Researcher: The target is a DUF302 domain-containing protein from Bacillota.

Target sequence: MGLVYEKSTNKSLTEAISSLESNLKESGFGILWQLNFKDKLQEKGLEFKNDFVVLEVCNPKQAKEVLEENIHIGYVLPCKMVVRREDDKTYIGMTSPEVLIGLFEGSDLKEVAKKVEESLKNSIEASL

Starting minibinder: SIREEFRKFLDAINGFEDRPELYLVLKTNFALSLMGLAAQADDEEEREEIEDAAAEVFGVDNFDDLFEAAAEGSVEIIRRFSQ

Predicted complex (target, then binder):
């Protein structure tokens, strides 16, 4: 898996975010906060035409497991997901937690990182 | 202090400067995390302290410049690593 996993859907921005939130919750992940860069950058007069929503997501139990194994994983948490619009399509994606967590040493860390990756990937796919 | 903690995190991320694709992702994600921390602050004084510390550590003039950098980084990540 590369650094980014992203898939398209015909859902609207709002439908995609609602679906993602519901599916994340079923996997034990909550959304800590989100921000639409379009609105913020346009306030500053910058050209940013398309919705680009960044979401920070966290499963507290899995976060605790990886941080106990290696505290420096805090540099890559919470996990970041994106829901954005482009060319009349909505895209749901993430930077790969498996790749980012995998930068750090830990005896069981690879297995936990894979579980995090699979949970988020399944949530994306269920929301398409 | 929160400045010292933020600087320590960024110094660790700067250890990846010779791996520019990972460095872009790590630095962008850290900026996003600081934006989230500020947004979740309990009051305006705490929020301003977080924002000022974040801007100082990243070497930008103000927190709004950090937003711009994070947005540019996020778009660049998609451009580089999505097909």
């Amino acid at each position: 898996m590369g650094l980014v996993y992203e898939k398209s859907t015909n859902k609207s921005l709002t439908e995609a975010i609602s679906s993602l939130e519901s599916n994340l919750k079923e996997s034990g992940f909550g959304i800590l906060w989100q921000l639409n860069f379009k609105d913020k950058l346009q306030e500053k007069g910058l050209e940013f035409k398309n919705d680009f929503v960044v979401l920070e997501v966290c499963n507290p139990k899995q976060a605790k497991e990886v941080l106990e194994e290696n505290i420096h994983i805090g540099y890559v948490l919470p996990c970041k997901m994106v829901v954005r619009r482009e060319d009349d399509k909505t895209y749901i994606g993430m930077t790969s937690p498996e790749v980012l967590i995998g930068l750090f040493e830990g005896s069981d860390l690879k297995e936990v990182a894979k579980k995090v990756e699979e949970s988020l990937k399944n949530s994306i796919e269920a929301s398409l | 202090s929160i400045r010292e903690e933020f600087r320590k995190f960024l110094d660790a991320i700067n250890g990846f400067e010779d791996r520019p694709e990972l460095y872009l992702v790590l630095k962008t994600n850290f900026a996003l995390s600081l934006m989230g921390l500020a947004a979740q602050a309990d009051d305006e004084e705490e929020r301003e302290e977080i924002e000022d510390a974040a801007a100082e550590v990243f070497g930008v003039d103000n927190f709004d410049d950090l937003f711009e950098a994070a947005a540019e980084g996020s778009v660049e990540i998609i451009r580089r690593f999505s097909q």

Modeller: Every structure and binding outcome here is a prediction, with nothing measured.

Researcher: The first candidate is F16→N + M35→N + G36→S. The binder's F16, in helix 1, rests on target L103. In helix 2, M35 lies against target W33, and G36 grazes target W33 and E56. True or false: predicted binding changes very little.

Modeller: False; predicted binding deteriorates sharply. S36 meets target W33 and hydrogen-bonds to E56, but both asparagines hardly reach the target, and binder L32 loses target V54 and K80. Lost hydrophobic packing probably outweighs the new bond, though no single change can be blamed.

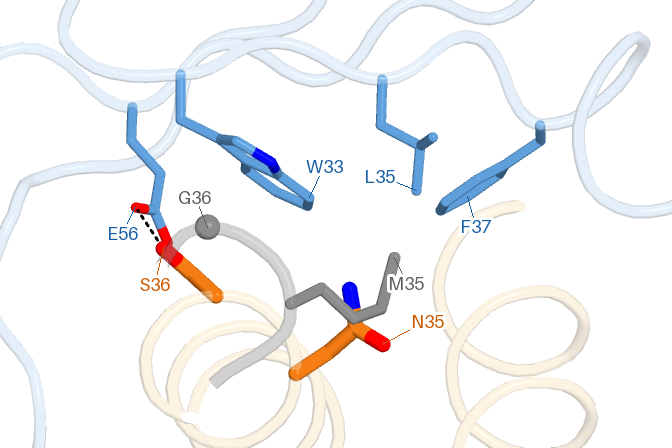
M35→N + G36→S near target W33, L35, F37 and E56, with old side chains gray, new ones orange and target residues blue. Only one of the repeated predictions is pictured each time, with dashes for its possible hydrogen bonds; only those that persist from model to model count as bonds in the text.

Researcher: Binder Q40, in helix 2, brushes target L32, W33 and E56. Does Q40→L make a weaker binder?

Modeller: Yes, it is predicted to be weaker. Leucine only skims target L32 and W33, and binder L22 slips off target L3. A polar side chain may be a better neighbour for the target's charged E56.

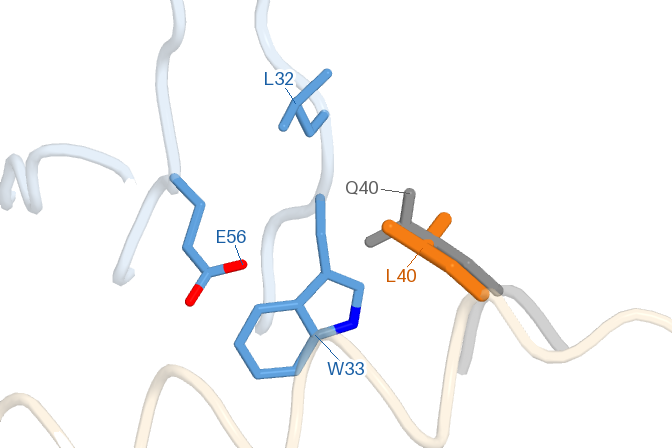
Q40→L beside target L32, W33 and E56.

Researcher: In helix 2, binder L32 sits against target F37, V54 and K80, and binder S33 hydrogen-bonds to that lysine. Your verdict on L32→Y + S33→D: tighter, looser or the same?

Modeller: Far looser in the prediction, with no reliable bound arrangement to inspect. Tyrosine may be too bulky here, and aspartate may repel target E56.

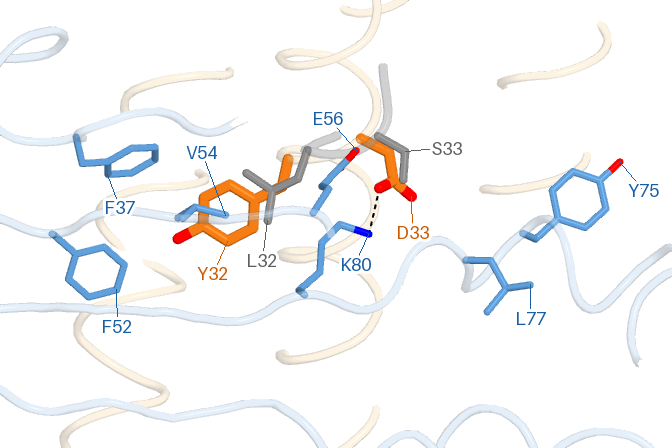
L32→Y + S33→D among target F37, V54, E56 and K80.

Researcher: The binder's loop residue R19 lightly touches target L103, and E21 in helix 2 grazes target L3. Does R19→M + E21→Y reduce the binder's hold?

Modeller: Yes, the predicted hold is greatly reduced, and the binder's placement becomes uncertain. Two charges are removed, but their faint contacts do not explain so large a loss.

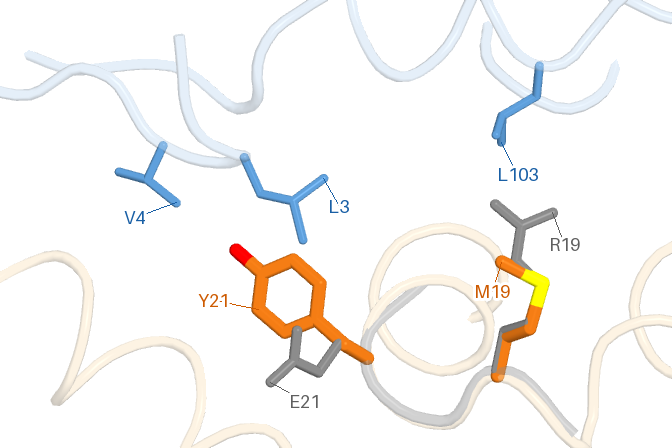
R19→M + E21→Y, laid onto the earlier design's pose, near target L3, V4 and L103.

Researcher: G36→T + Q40→V alters two helix 2 residues that both skim target W33 and E56. True or false: binding hardly changes.

Modeller: False; computed binding is much worse, and no dependable complex emerges. Both new residues branch close to the backbone, which helices tolerate poorly, and threonine may crowd the space glycine leaves.

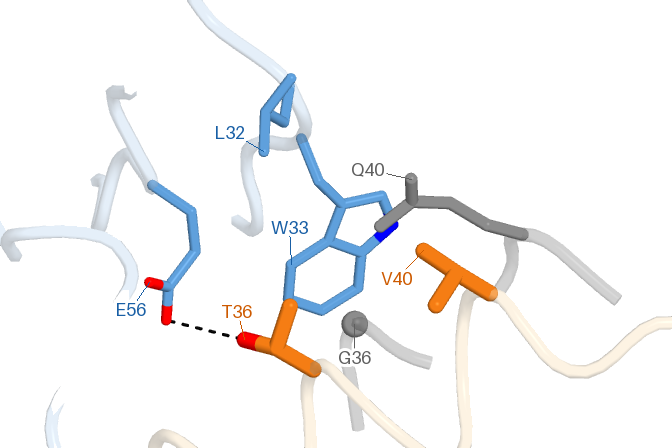
G36→T + Q40→V near target L32, W33 and E56.

Researcher: Binder S82, in the terminal loop, just reaches target V4 and E6. Is the binder weaker with S82→L?

Modeller: Yes, weaker as modelled. Leucine settles against both residues, but binder V25 loses target L100. That loss, or covering an acidic group with hydrocarbon, could cost more than the added packing earns.

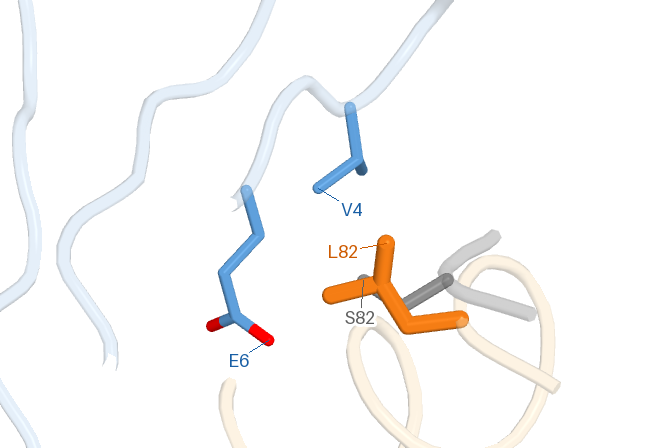
S82→L beside target V4 and E6.

Researcher: L32→I changes the binder's helix 2 contact with target F37, V54 and K80. Tighter, looser or the same?

Modeller: Tighter, by prediction, so this becomes the best design so far. Isoleucine keeps those partners, and binder A70 now meets target F37. With size and hydrophobicity unchanged, the different branching presumably fits this patch better.

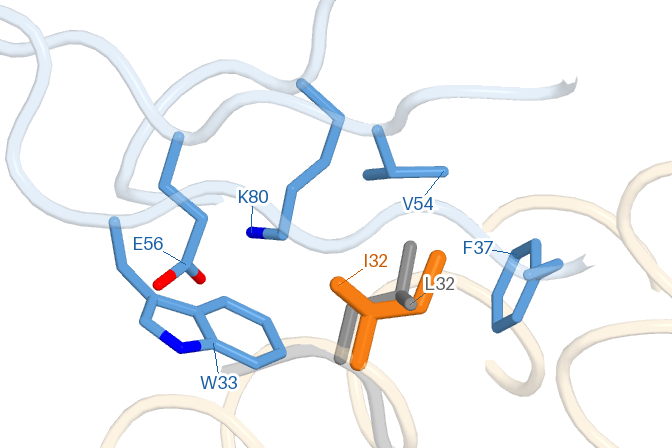
L32→I among target F37, V54 and K80.

Researcher: In that design, helix 2's M35 lies against target W33 and F37. Does M35→H loosen the hold?

Modeller: Yes, the computed hold drops steeply. Histidine touches target W33 and L35, but neither it nor binder A70 packs against target F37, although binder F67 and S74 now do. This largely aromatic patch seems to prefer a nonpolar side chain.

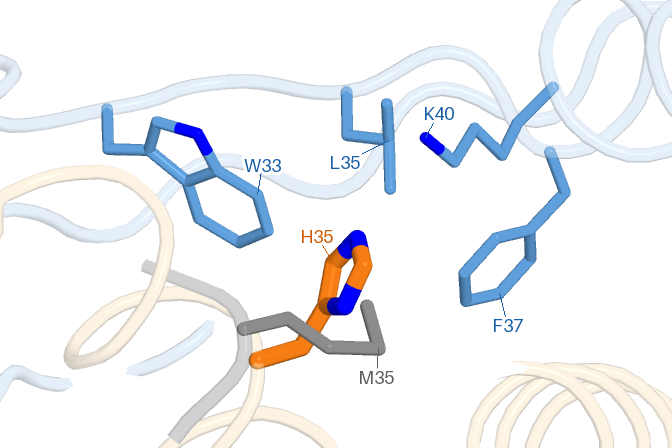
M35→H near target W33, L35, F37 and K40.

Researcher: Binder L26, in helix 2, leans on target L103. True or false: L26→Q makes little difference against the best design so far.

Modeller: False; modelled binding deteriorates. Glutamine reaches target L100 as well as L103, but binder S33 loses the hydrogen bond it makes to target E56 in the I32 design. Placing an amide among leucines probably costs it favorable contact with water.

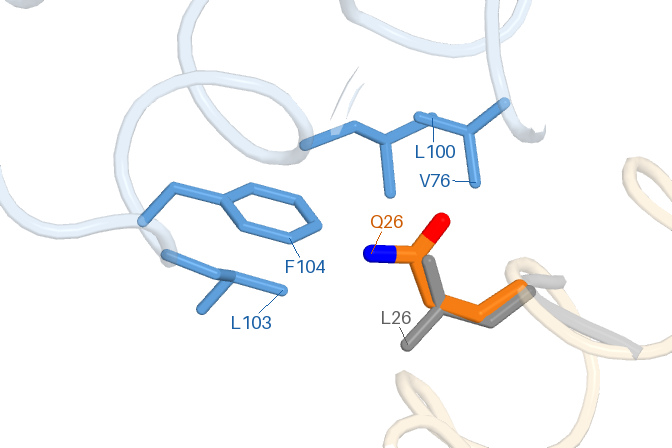
L26→Q among target V76, L100, L103 and F104.

Researcher: Helix 2's L22 now grazes target L3, V99 and L103, while the binder's loop residue S82 hydrogen-bonds to target E6. Does L22→H + S82→Q weaken binding?

Modeller: Predicted binding is about equivalent, and neither change is kept. H22 fits against target L3 and L103, while Q82 gives up the bond and only brushes target R84 and E86. Gains and losses may cancel.

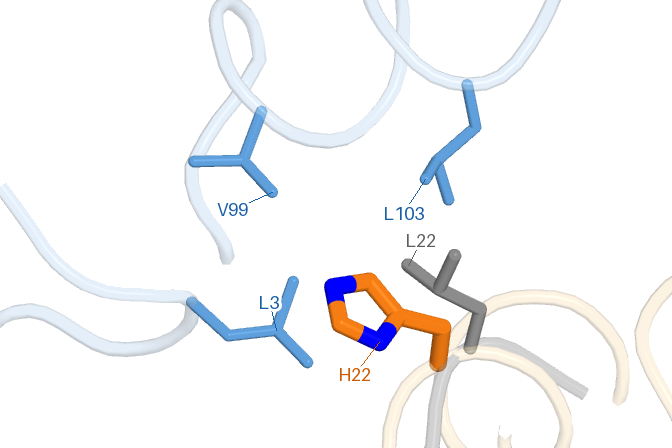
L22→H beside target L3, V99 and L103.

Researcher: Helix 1's A12 rests on target Y75, and helix 2's I32 on target F37, V54 and K80. What is the verdict on A12→P + I32→L?

Modeller: Much looser, as computed. P12 leaves target Y75 and scarcely reaches H72, while binder L32 keeps target V54 and K80 but loses F37. Proline probably disturbs the helix, on top of the reversal of an earlier gain.

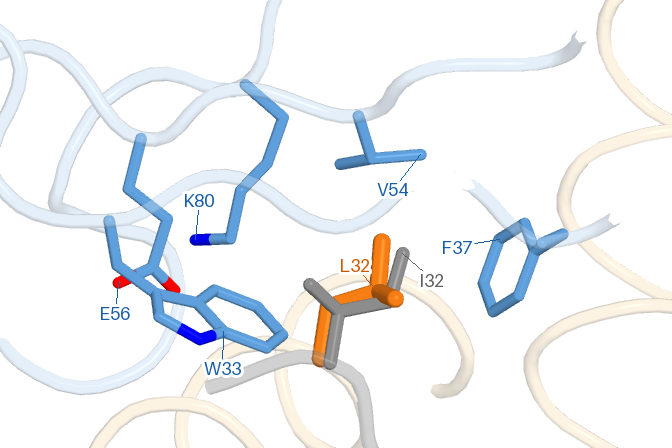
I32→L among target F37, V54 and K80.

Researcher: V25→L + I32→L pairs that reversal with a change at helix 2's V25, which contacts target T95 and L100. Is the hold reduced?

Modeller: Yes, the expected hold is reduced. Binder L25 adds target L3, but binder L32 loses target V54, and binder F16 loses target L103. The reversal alone could explain this, so the effect of L25 is unclear.

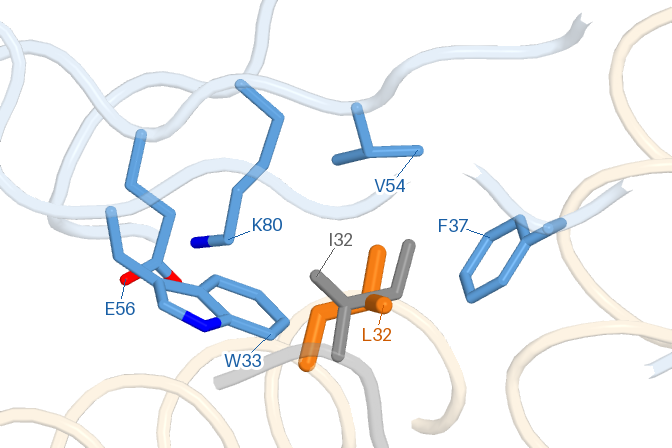
I32→L near target W33, F37, V54 and K80.

Researcher: In helix 2, N29 lies against target K80 and hydrogen-bonds to T95, while binder S33 bonds to target E56 and K80. True or false: N29→H + S33→T leaves binding much the same.

Modeller: False; predicted binding improves, and both changes join I32 in the best design so far. H29 keeps asparagine's contacts and adds packing against target T95, while T33 bonds only to target K80. The larger side chains may fill space while still satisfying polar partners, though their contributions cannot be separated.

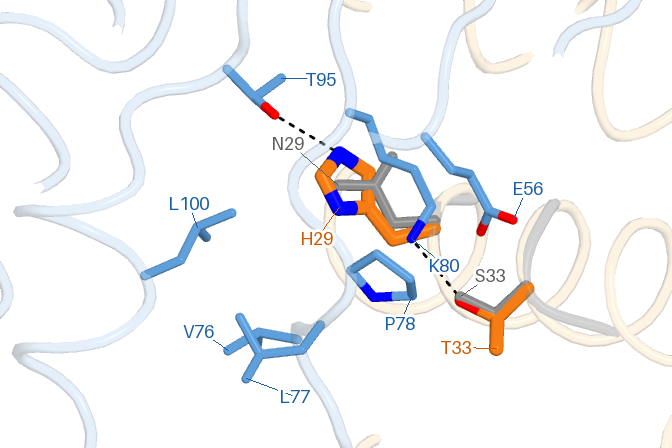
N29→H + S33→T near target E56, K80 and T95.

Researcher: In helix 1, K8 has no consistent partner and A12 touches target Y75. In helix 4, S74 meets target F52. Does K8→R + A12→F + S74→A make a weaker binder?

Modeller: A stronger one, the prediction says, and all three carry forward. R8 grazes target Y75, F12 spans target Y75 and F104, and A74 stays on target F52. Broader aromatic contact and a nonpolar, helix-friendly alanine are plausible reasons, but neither is isolated.

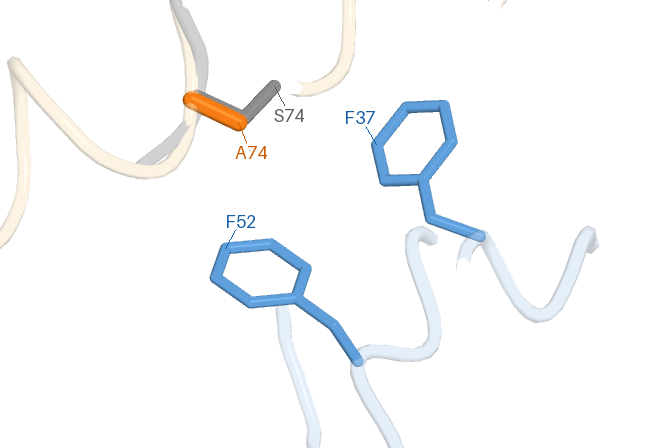
S74→A beside target F37 and F52.

Researcher: Helix 1's F9 rests on target Y75, and helix 2's M35 on target W33 and F37. Is F9→H + M35→L tighter, looser or the same?

Modeller: Tighter as modelled, making it the best design so far. H9 still lies against target Y75 and adds a hydrogen bond to its backbone. Binder L35 covers target W33 and, unlike asparagine or histidine, keeps that contact hydrophobic. Either change could supply the gain.

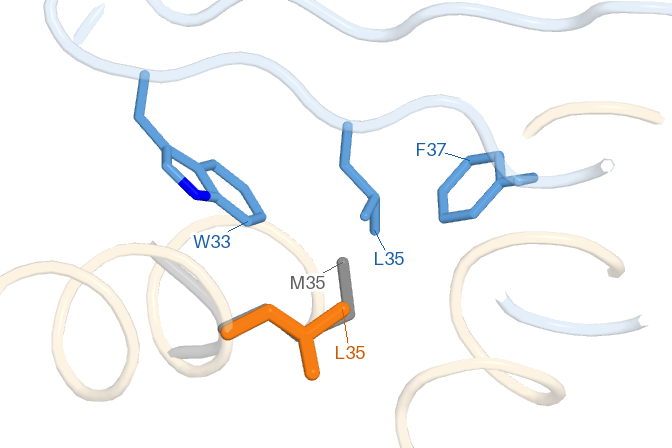
M35→L near target W33, L35 and F37.

Researcher: In helix 4, D64 forms a salt bridge with target K44, and I77 skims target V4 and T95. Does D64→Y + I77→M reduce the hold?

Modeller: No, the predicted hold is essentially unaffected, and the changes are not kept. Y64 touches target K44 without the salt bridge, M77 settles on target T95, and binder I78 gains target V82 and R84. Extra packing may offset the lost charge pair.

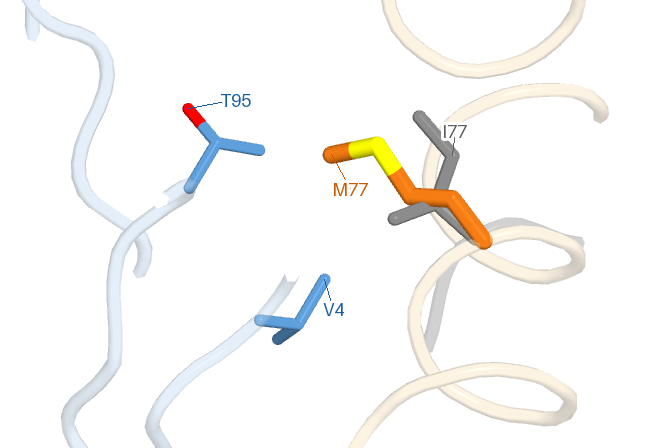
I77→M beside target V4 and T95.

Researcher: Which design is best overall?

Modeller: The one carrying K8→R + F9→H + A12→F + N29→H + L32→I + S33→T + M35→L + S74→A. It is predicted to bind far better than the starting design, with a confidently modelled interface.

Final sequence: SIREEFRRHLDFINGFEDRPELYLVLKTHFAITLLGLAAQADDEEEREEIEDAAAEVFGVDNFDDLFEAAAEGAVEIIRRFSQ

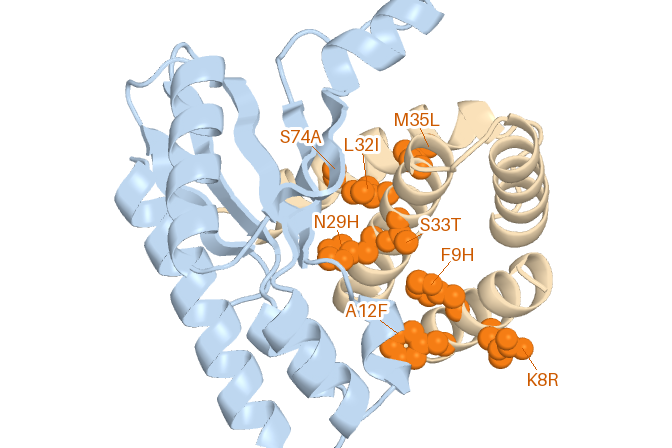
The final complex, with the target pale blue, the binder pale orange and side chains that differ from the start as orange spheres.

Researcher: What does this target want from a binder?

Modeller: The predictions favor hydrophobic packing interspersed with well-placed hydrogen bonds. On binder helix 2, that means isoleucine at 32 against target V54 and K80, the only gain traced to a single change. It also means nonpolar residues at 25, 26 and 35, facing target L100, L103 and W33 respectively. Between them, binder H29 and T33 bond to target T95 and K80.

On helix 1, the favored design has rings at 9, 12 and 16 covering target Y75, F104 and L103, with histidine at 9 also bonding to the backbone. On helix 4, binder F67, A70, A71, A74, V75, I78 and F81 form a nonpolar face over target L35, F37, F48, F52, L3 and V4.

The predictions argue against polar replacements at binder 26 and 35, and leucine at 40 or 82. Combined changes also suggest avoiding proline at 12, tyrosine at 32 with aspartate at 33, larger residues at 36, and replacing R19 and E21 together.